A nanobody against a SarA/SarZ/Rot-like regulator

The binder covers a surface of helices, strands and loops on a SarA/SarZ/Rot-like helix-turn-helix transcriptional regulator from Mammaliicoccus sciuri. Lysines and arginines lie there beside a patch of aliphatic and aromatic side chains. All structures and effects on binding here are a model's predictions, and none has been measured.

Target: MKVEEFIEYELHRKIFLTPIKDNYQLTRDELLLLGIFQKFDYINEVYLTDFIYLANKYQLHYTKPLKSLASKNFFKKKRLIEDERTVILYDINYRKINDIFNHINSEIFN

Starting nanobody: QVQLVESGGGLVQAGGSLRLSCAASGSISLDYTVGWYRQAPGKQRELVAAIDIFDDAVYADSVKGRFTLSRDNAKNTVYLQMNSLKPEDTAVYYCNVHDRPDYWGQGTQVTVSS

Folding the sequences together gives this model.
């Protein structure tokens, strides 16, 4: 990717993010984390440390948007019985994520 | 370059209070689960309390209602408020960050005299 192509993408990004926030109440950071969930190939239980590792690989902000997505019922959390430090994200609502992405593709990106 | 530093330990009379601090330096983020463990002489290290990225905390049954975990993200610090201390609480208290790999502090001594 040349820098001019990146700049053109960034200039158009604001045009897309406004209707995404207006129609789905999702910030840019929340939308990116939904994309991270999809990278787990529809696994229903994801270790929080694995999620954070992948989010950090892409240098994403995750603390506030992850807490916000939990409050919006995109996933649940539990602790391992044998090690209560270990947090697992489970009941990940991949159907809701996919429906949102499909609507964004059809209604915003064409 | 990544350091966890415990502080706030010491000698206290039974029924007293102490507040332990765990400060992270370097690139350690306290976004992960942060825990306090303790080890008394001749005993295995045990989990006392832990707090996760969602600010949900768990406590060992022996400390519920007496100990409170809190987080100050602005100071990158986690606190353990210990009230109504008992001689049984005497131990070295360790801060732990549950990451890849786990990070451990060097420990701070808490001694509760009868």
């Amino acid at each position: 990717m040349k820098v001019e192509e990146f700049i053109e993408y960034e200039l158009h990004r604001k045009i897309f993010l406004t209707p995404i926030k207006d129609n789905y109440q999702l910030t840019r950071d929340e939308l990116l984390l939904l994309g991270i969930f999809q990278k787990f190939d529809y696994i229903n239980e994801v270790y929080l440390t694995d999620f954070i590792y992948l989010a950090n690989k892409y240098q994403l902000h995750y603390t506030k948007p992850l807490k916000s997505l939990a409050s919006k019922n995109f996933f649940k959390k539990k602790r391992l019985i044998e090690d209560e430090r270990t947090v697992i994200l489970y009941d990940i609502n991949y159907r809701k994520i996919n429906d949102i992405f499909n609507h964004i593709n059809s209604e915003i990106f064409n | 370059q990544v350091q966890l530093v415990e502080s706030g330990g010491g000698l206290v009379q039974a029924g007293g209070s102490l507040r332990l601090s765990c400060a992270a330096s370097g690139s350690i983020s306290l976004d992960y689960t942060v825990g306090w463990y303790r080890q008394a002489p001749g005993k295995q290290r045990e989990l006392v309390a832990a707090i996760d990225i969602f600010d949900d905390a768990v406590y060992a049954d022996s400390v519920k209602g007496r100990f409170t975990l809190s987080r100050d993200n602005a100071k990158n610090t986690v606190y353990l408020q210990m009230n109504s201390l008992k001689p049984e609480d005497t131990a070295v208290y360790y801060c732990n960050v549950h990451d890849r790999p786990d990070y451990w502090g060097q420990g701070t001594q808490v001694t509760v005299s009868s």

Numbering is sequential along each chain, with no antibody scheme. All substitutions are in the binder, and each round is compared with the baseline, the best design so far.

Round 1. Y32T replaces a CDR1 tyrosine touching the target's I52 and N56, and D102H breaks CDR3's salt bridge to target R85. F54W enlarges a CDR2 ring nestled among target L66, K67, F75, K77 and L89. Little change in binding is expected, so the baseline stays. T32 and H102 barely reach the target, while W54 occupies much the same pocket, which apparently has room for it.

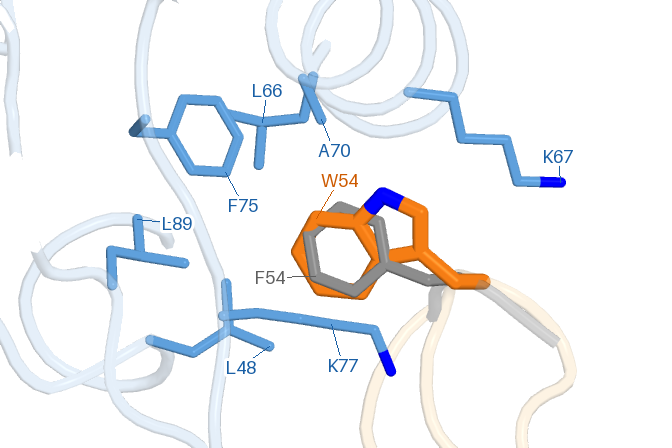
F54W among target L48, L66, K67, F75 and K77, with the old side chain gray, the new one orange and target residues blue. Dashes in these pictures mark polar contacts in a single prediction; the text follows the consensus of the predictions, so the two can differ.

Round 2. F54Y adds a hydroxyl to that pocket ring, and D102S removes the acid facing target R85. The pair is expected to hurt badly. No reliable pose emerges, but burying a hydroxyl among hydrophobic groups could be costly.

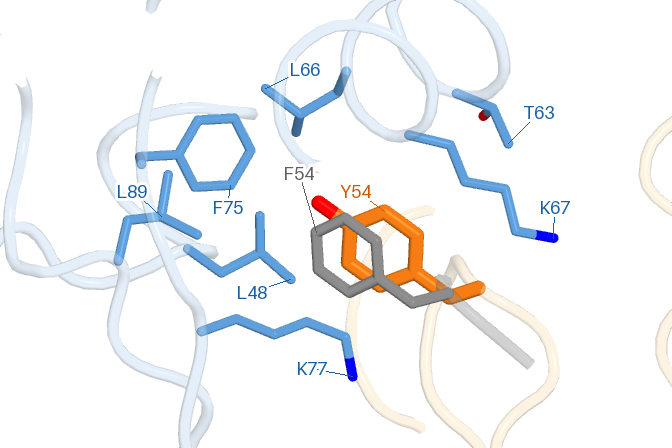
F54Y with target L48, L66, F75 and L89.

Round 3. Y32S removes the ring on target I52, F54Q makes the pocket residue polar, and A57E alters a CDR2 residue grazing target R79. This is expected to hurt, and the pose is uncertain. Glutamine may be a poor substitute for a buried aromatic ring.

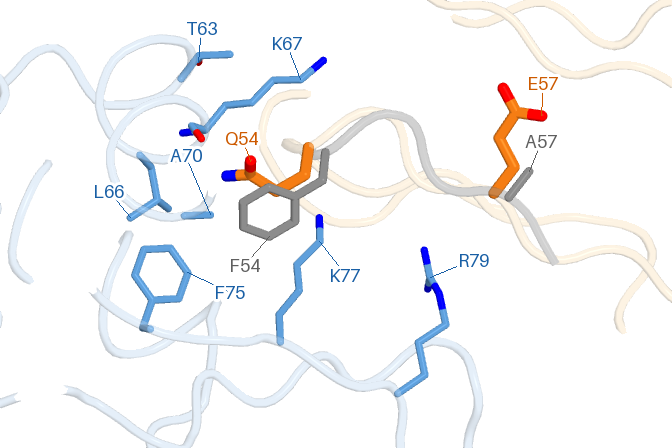
F54Q and A57E with target L66, F75, K77 and R79.

Round 4. D31Y replaces a CDR1 acid hydrogen-bonded to target Y62 and T63. H98D replaces a CDR3 histidine that lies on target R85 and bonds to T86. Together they are expected to hurt. With no dependable pose, neither can be singled out.

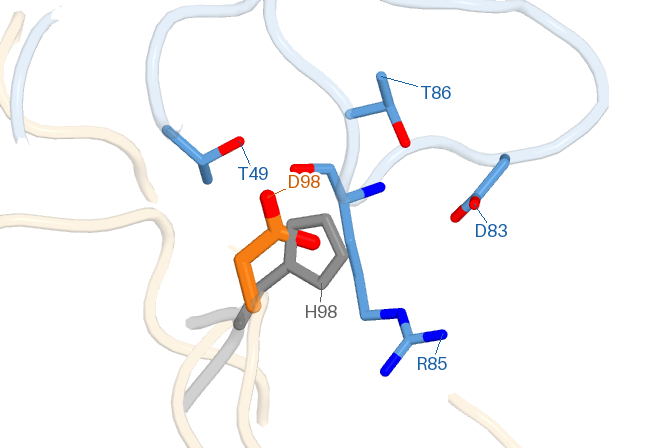
H98D beside target T49, R85 and T86.

Round 5. D52Q neutralizes CDR2's salt bridge to target R79, while F54L trades the pocket ring for a branched chain. The changes are expected to hurt. The binder cannot be placed reliably, though lost charge pairing and a less well filled pocket are both plausible causes.

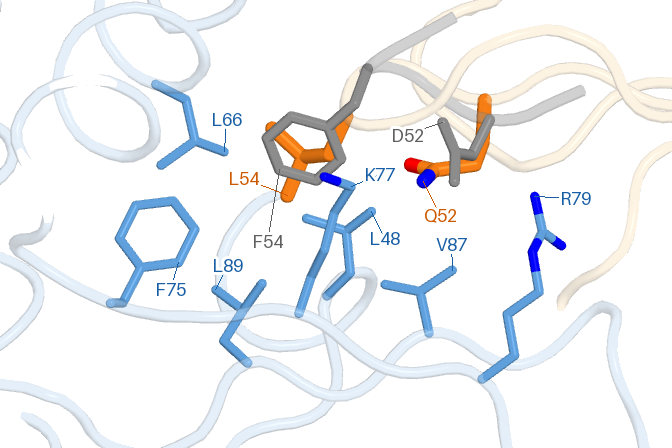
F54L and D52Q with target L66, F75, R79 and V87.

Round 6. H98D again alters the histidine on target R85, now with R100H, which replaces CDR3's salt-bridge partner for target D50. This too is expected to hurt, with no settled pose. A shorter, mostly neutral histidine would probably struggle to pair with that acid.

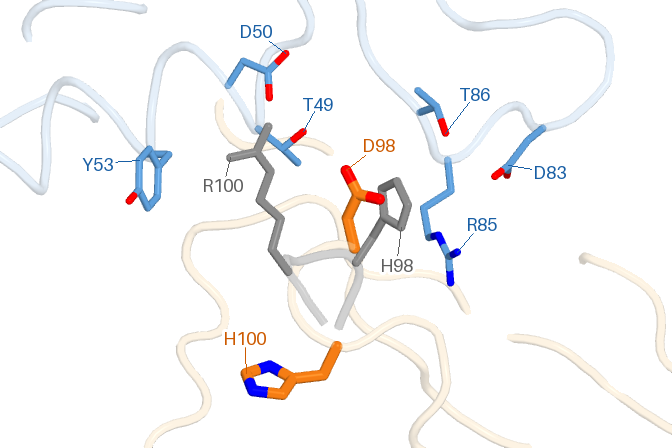
H98D and R100H with target D50, Y53, R85 and T86.

Round 7. D31N, D55T and D56R remove acids that contact the target's Y62 and T63, its K67, and its K77, respectively. They are expected to hurt severely. The pose is unresolved, but so large a shift toward positive charge probably suits this basic surface poorly.

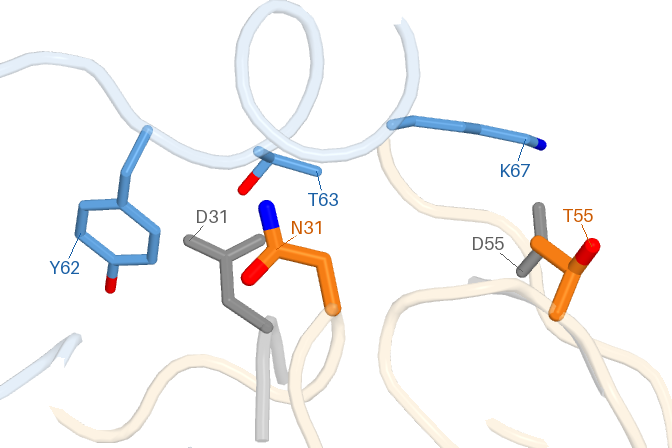
D31N and D55T, overlaid on the earlier pose, with target Y62, T63 and K67.

Round 8. D52R reverses the charge facing target R79, and H98F puts a nonpolar ring at the contact with target R85 and T86. The combination is expected to hurt greatly. Repulsion between arginines is a reasonable guess, although there is no trustworthy pose to check.

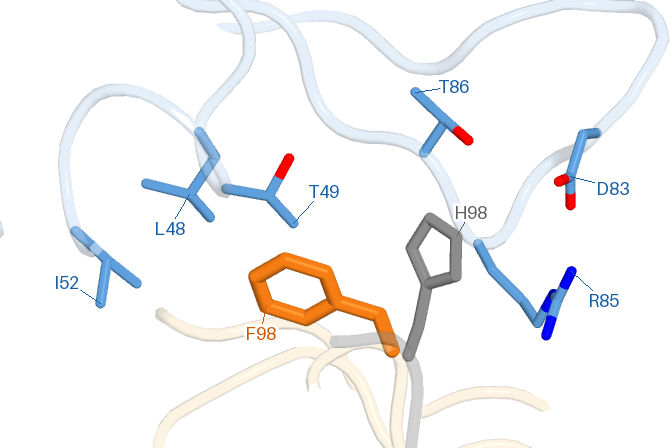
H98F, overlaid on the earlier pose, with target T49, R85 and T86.

Round 9. I51Y and A57G change CDR2 residues that only brush target R79. They are expected to hurt, and the binder finds no clear placement. Such marginal contacts do not explain the result; the loop's shape may be disturbed.

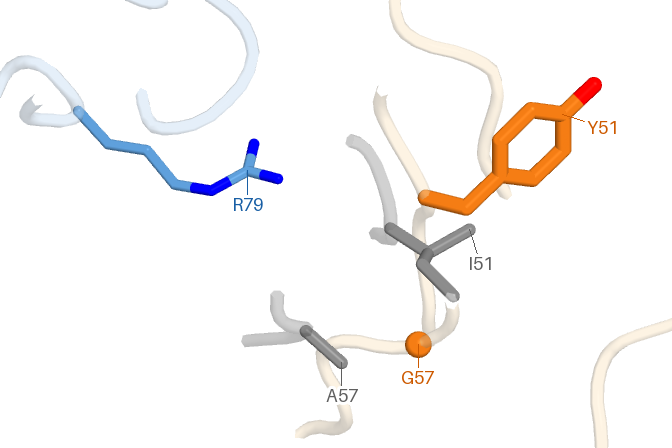
I51Y and A57G near target R79.

Round 10. D31F replaces the acid at target Y62 and T63, I53W enlarges a CDR2 residue against target L48, Y62 and T63, and V58Y enlarges one on target R79. The added rings are expected to hurt. Crowding is possible, but the pose is too uncertain to tell.

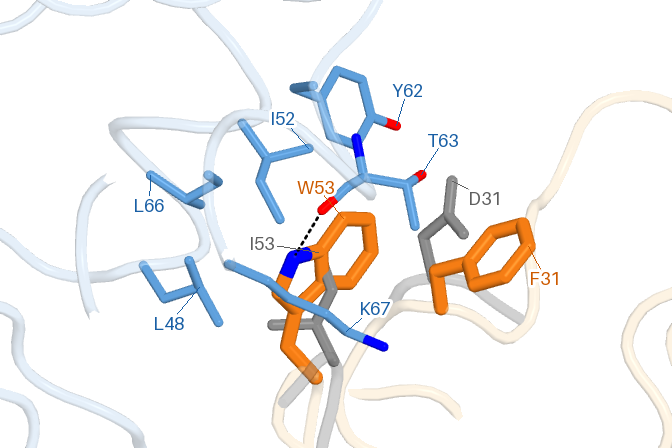
I53W and D31F with target L48, I52, Y62 and T63.

Round 11. Y32R replaces the tyrosine at target I52 and N56, while T33D and H98E put acids at positions touching target R85. The set is expected to help and becomes the baseline. D33 forms a salt bridge with that arginine, E98 rests against it, and R32 grazes target Y62. The binder's D31 also pairs with target K67. Better charge matching may account for the gain.

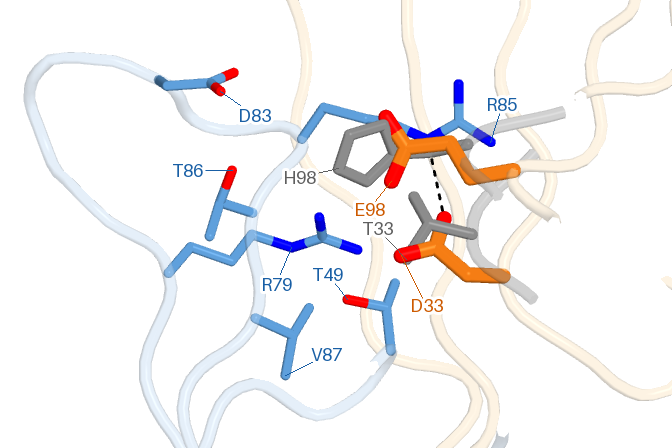
H98E and T33D with target T49, R85 and T86.

Round 12. R32K changes the residue grazing target Y62, and D52H removes an acid now bridging target K77 and R79. This is expected to hurt. K32 remains peripheral, and H52 leans on target R79 and V87 without salt bridges. The binder's D31 also loses target K67, so weaker charge pairing is a likely cause.

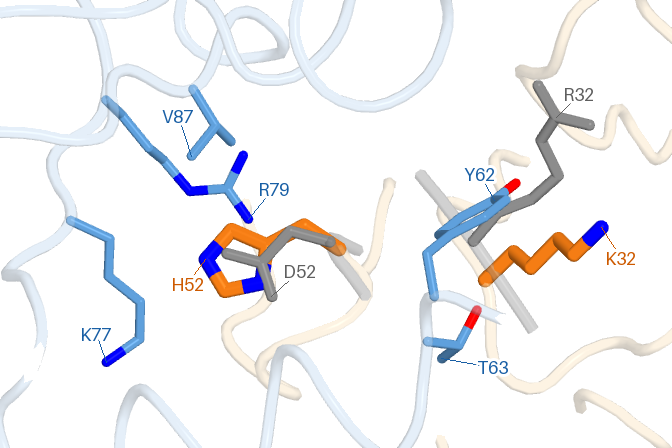
D52H and R32K with target Y62, K77, R79 and V87.

Round 13. V58W enlarges the valine on target R79, and E98Y replaces the acid on target R85. The pair is expected to help and is carried forward. W58 spans target R79 and E84, while Y98 covers target T49 and R85. Flat rings can lie well against arginine, which may explain the improvement.

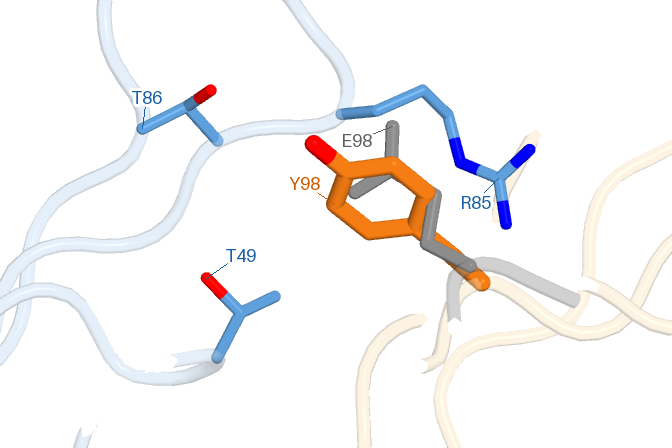
E98Y with target T49, R85 and T86.

Round 14. W58L and Y98D remove those rings from target R79 and R85, and R100H replaces the arginine on target D50 and Y53. The substitutions are expected to hurt. L58 keeps the same neighbours, but D98 hardly reaches target R85 and H100 has no stable contact. The loss probably lies in CDR3.

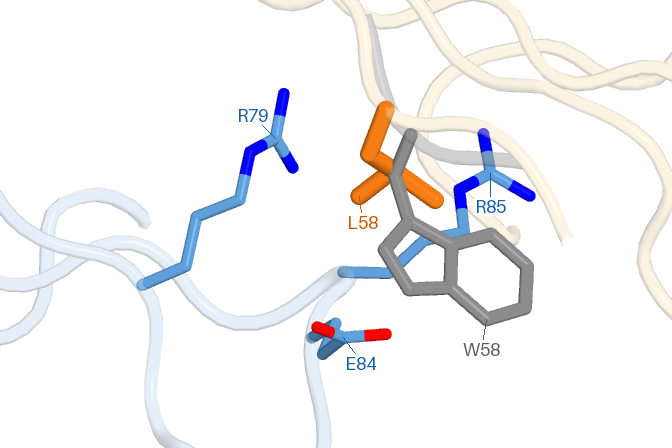
W58L with target R79, E84 and R85.

Round 15. G35V adds bulk to a CDR1 position barely touching target R85, and Y98Q replaces the ring on target T49 and R85. Here the changes are expected to hurt a great deal. V35 adds no real contact, Q98 loses target T49, and the binder's D33 lets go of target R85. The fit around that arginine may be disrupted.

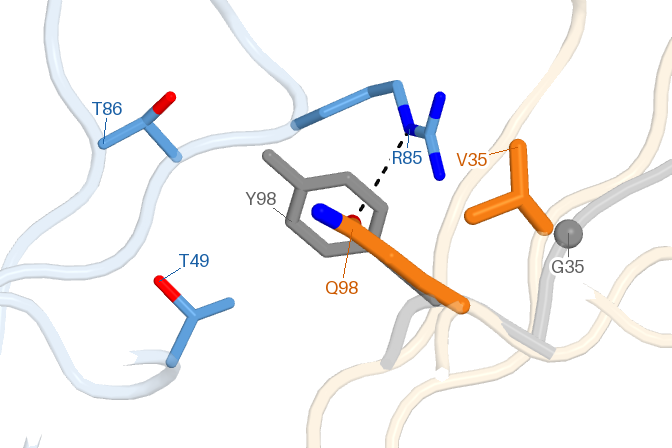
Y98Q and G35V with target T49, R85 and T86.

Round 16. D55N and D56S neutralize the CDR2 acids paired with target K67 and K77. They are expected to make little difference, and the baseline stands. Both salt bridges disappear, but S56 keeps the backbone hydrogen bond to target R79. These ion pairs seem dispensable, perhaps because water competes for them.

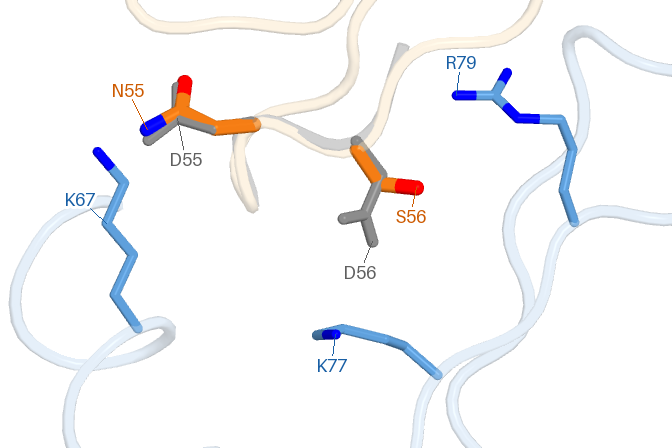
D56S and D55N with target K67, K77 and R79.

Round 17. A50P changes a CDR2 alanine just short of target R79 and R85, and Y98H restores histidine against target T49 and R85. Expected to help, this pair enters the baseline. P50 presses against both arginines, H98 keeps the tyrosine's partners, and the binder's framework L47 reaches target E84. Proline may fill a gap, though its effect is not isolated.

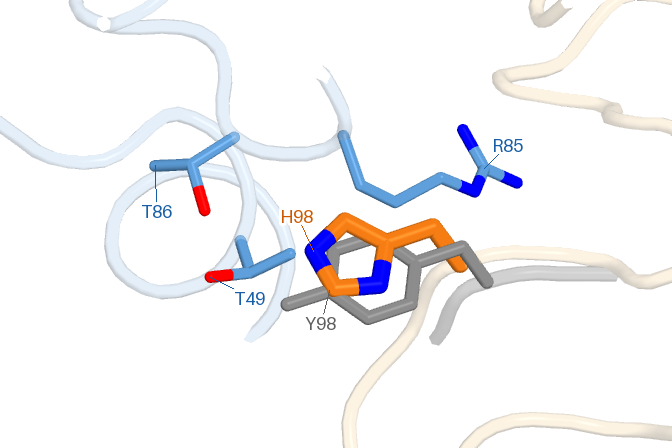
Y98H with target T49, R85 and T86.

Round 18. I51R puts a positive charge at a residue skimming target R79, and D52E lengthens the acid paired with it. They are expected to hurt sharply. R51 gains nothing, E52 pairs with target K77 instead, and the binder's P50 loses target R79. Both the acid's reach and the added charge could be responsible.

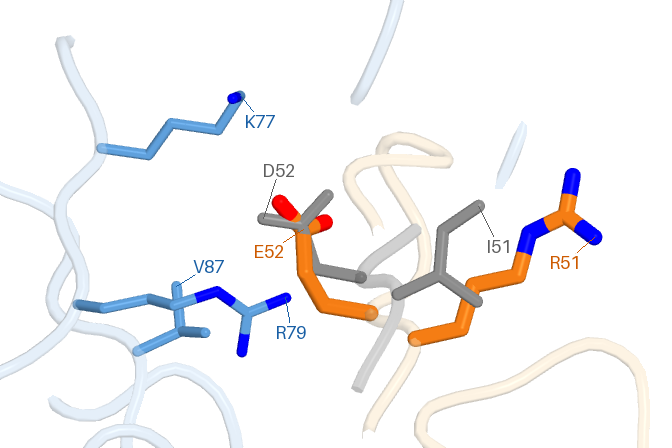
D52E and I51R with target K77, R79 and V87.

Round 19. D31E lengthens the acid touching target T63 and K67, while V34Y enlarges a CDR1 residue barely touching target R85. The pair is expected to help and is kept. E31 lies against and hydrogen-bonds to target Y62 and T63, and the binder's R32 and I53 settle on target I52. Y34 makes no lasting contact, and D33 loses its bridge to target R85. A closer fit along the target's helices may outweigh that loss.

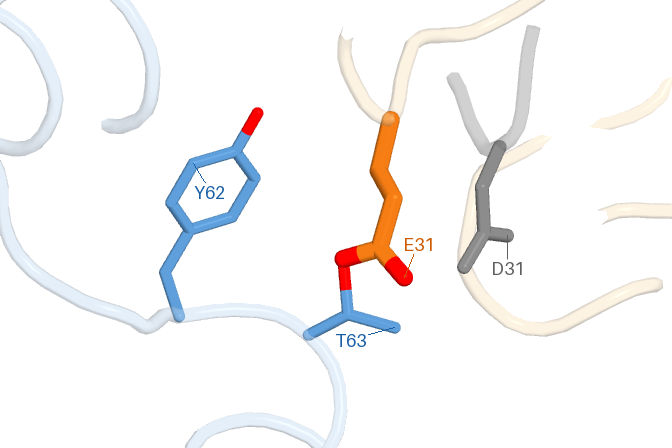
D31E with target Y62 and T63, the old binder overlaid on the new pose.

The best design comes from round 19 and carries D31E, Y32R, T33D, V34Y, A50P and V58W. Its interface is modelled with confidence, and it is predicted to bind far better than the starting nanobody.

Final nanobody: QVQLVESGGGLVQAGGSLRLSCAASGSISLERDYGWYRQAPGKQRELVAPIDIFDDAWYADSVKGRFTLSRDNAKNTVYLQMNSLKPEDTAVYYCNVHDRPDYWGQGTQVTVSS

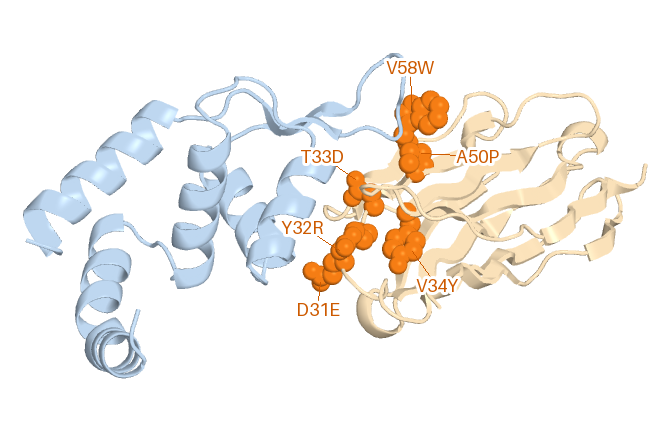
The final complex, with the target pale blue, the binder pale orange and side chains that differ from the start shown as orange spheres.

The predictions favor a hydrophobic core bordered by well-placed acids and rings, although substitutions always came in groups and individual preferences remain inferences. Binder position 54 wants a large aromatic, phenylalanine or possibly tryptophan, in the pocket around target L48, L66 and F75, with I53 alongside. Aspartate at binder 52 suits target K77 and R79, glutamate at binder 31 suits target Y62 and T63, and arginine at binder 100 suits target D50.

The target's R79 and R85 appear to reward close packing, supplied by the binder's P50, W58 and histidine or tyrosine at 98. The binder's acids at 55 and 56 look optional. The predictions argue against polar or smaller residues at binder 54, any tested replacement of its D52, aspartate at 98, and new arginines in CDR2 facing the target's basic surface.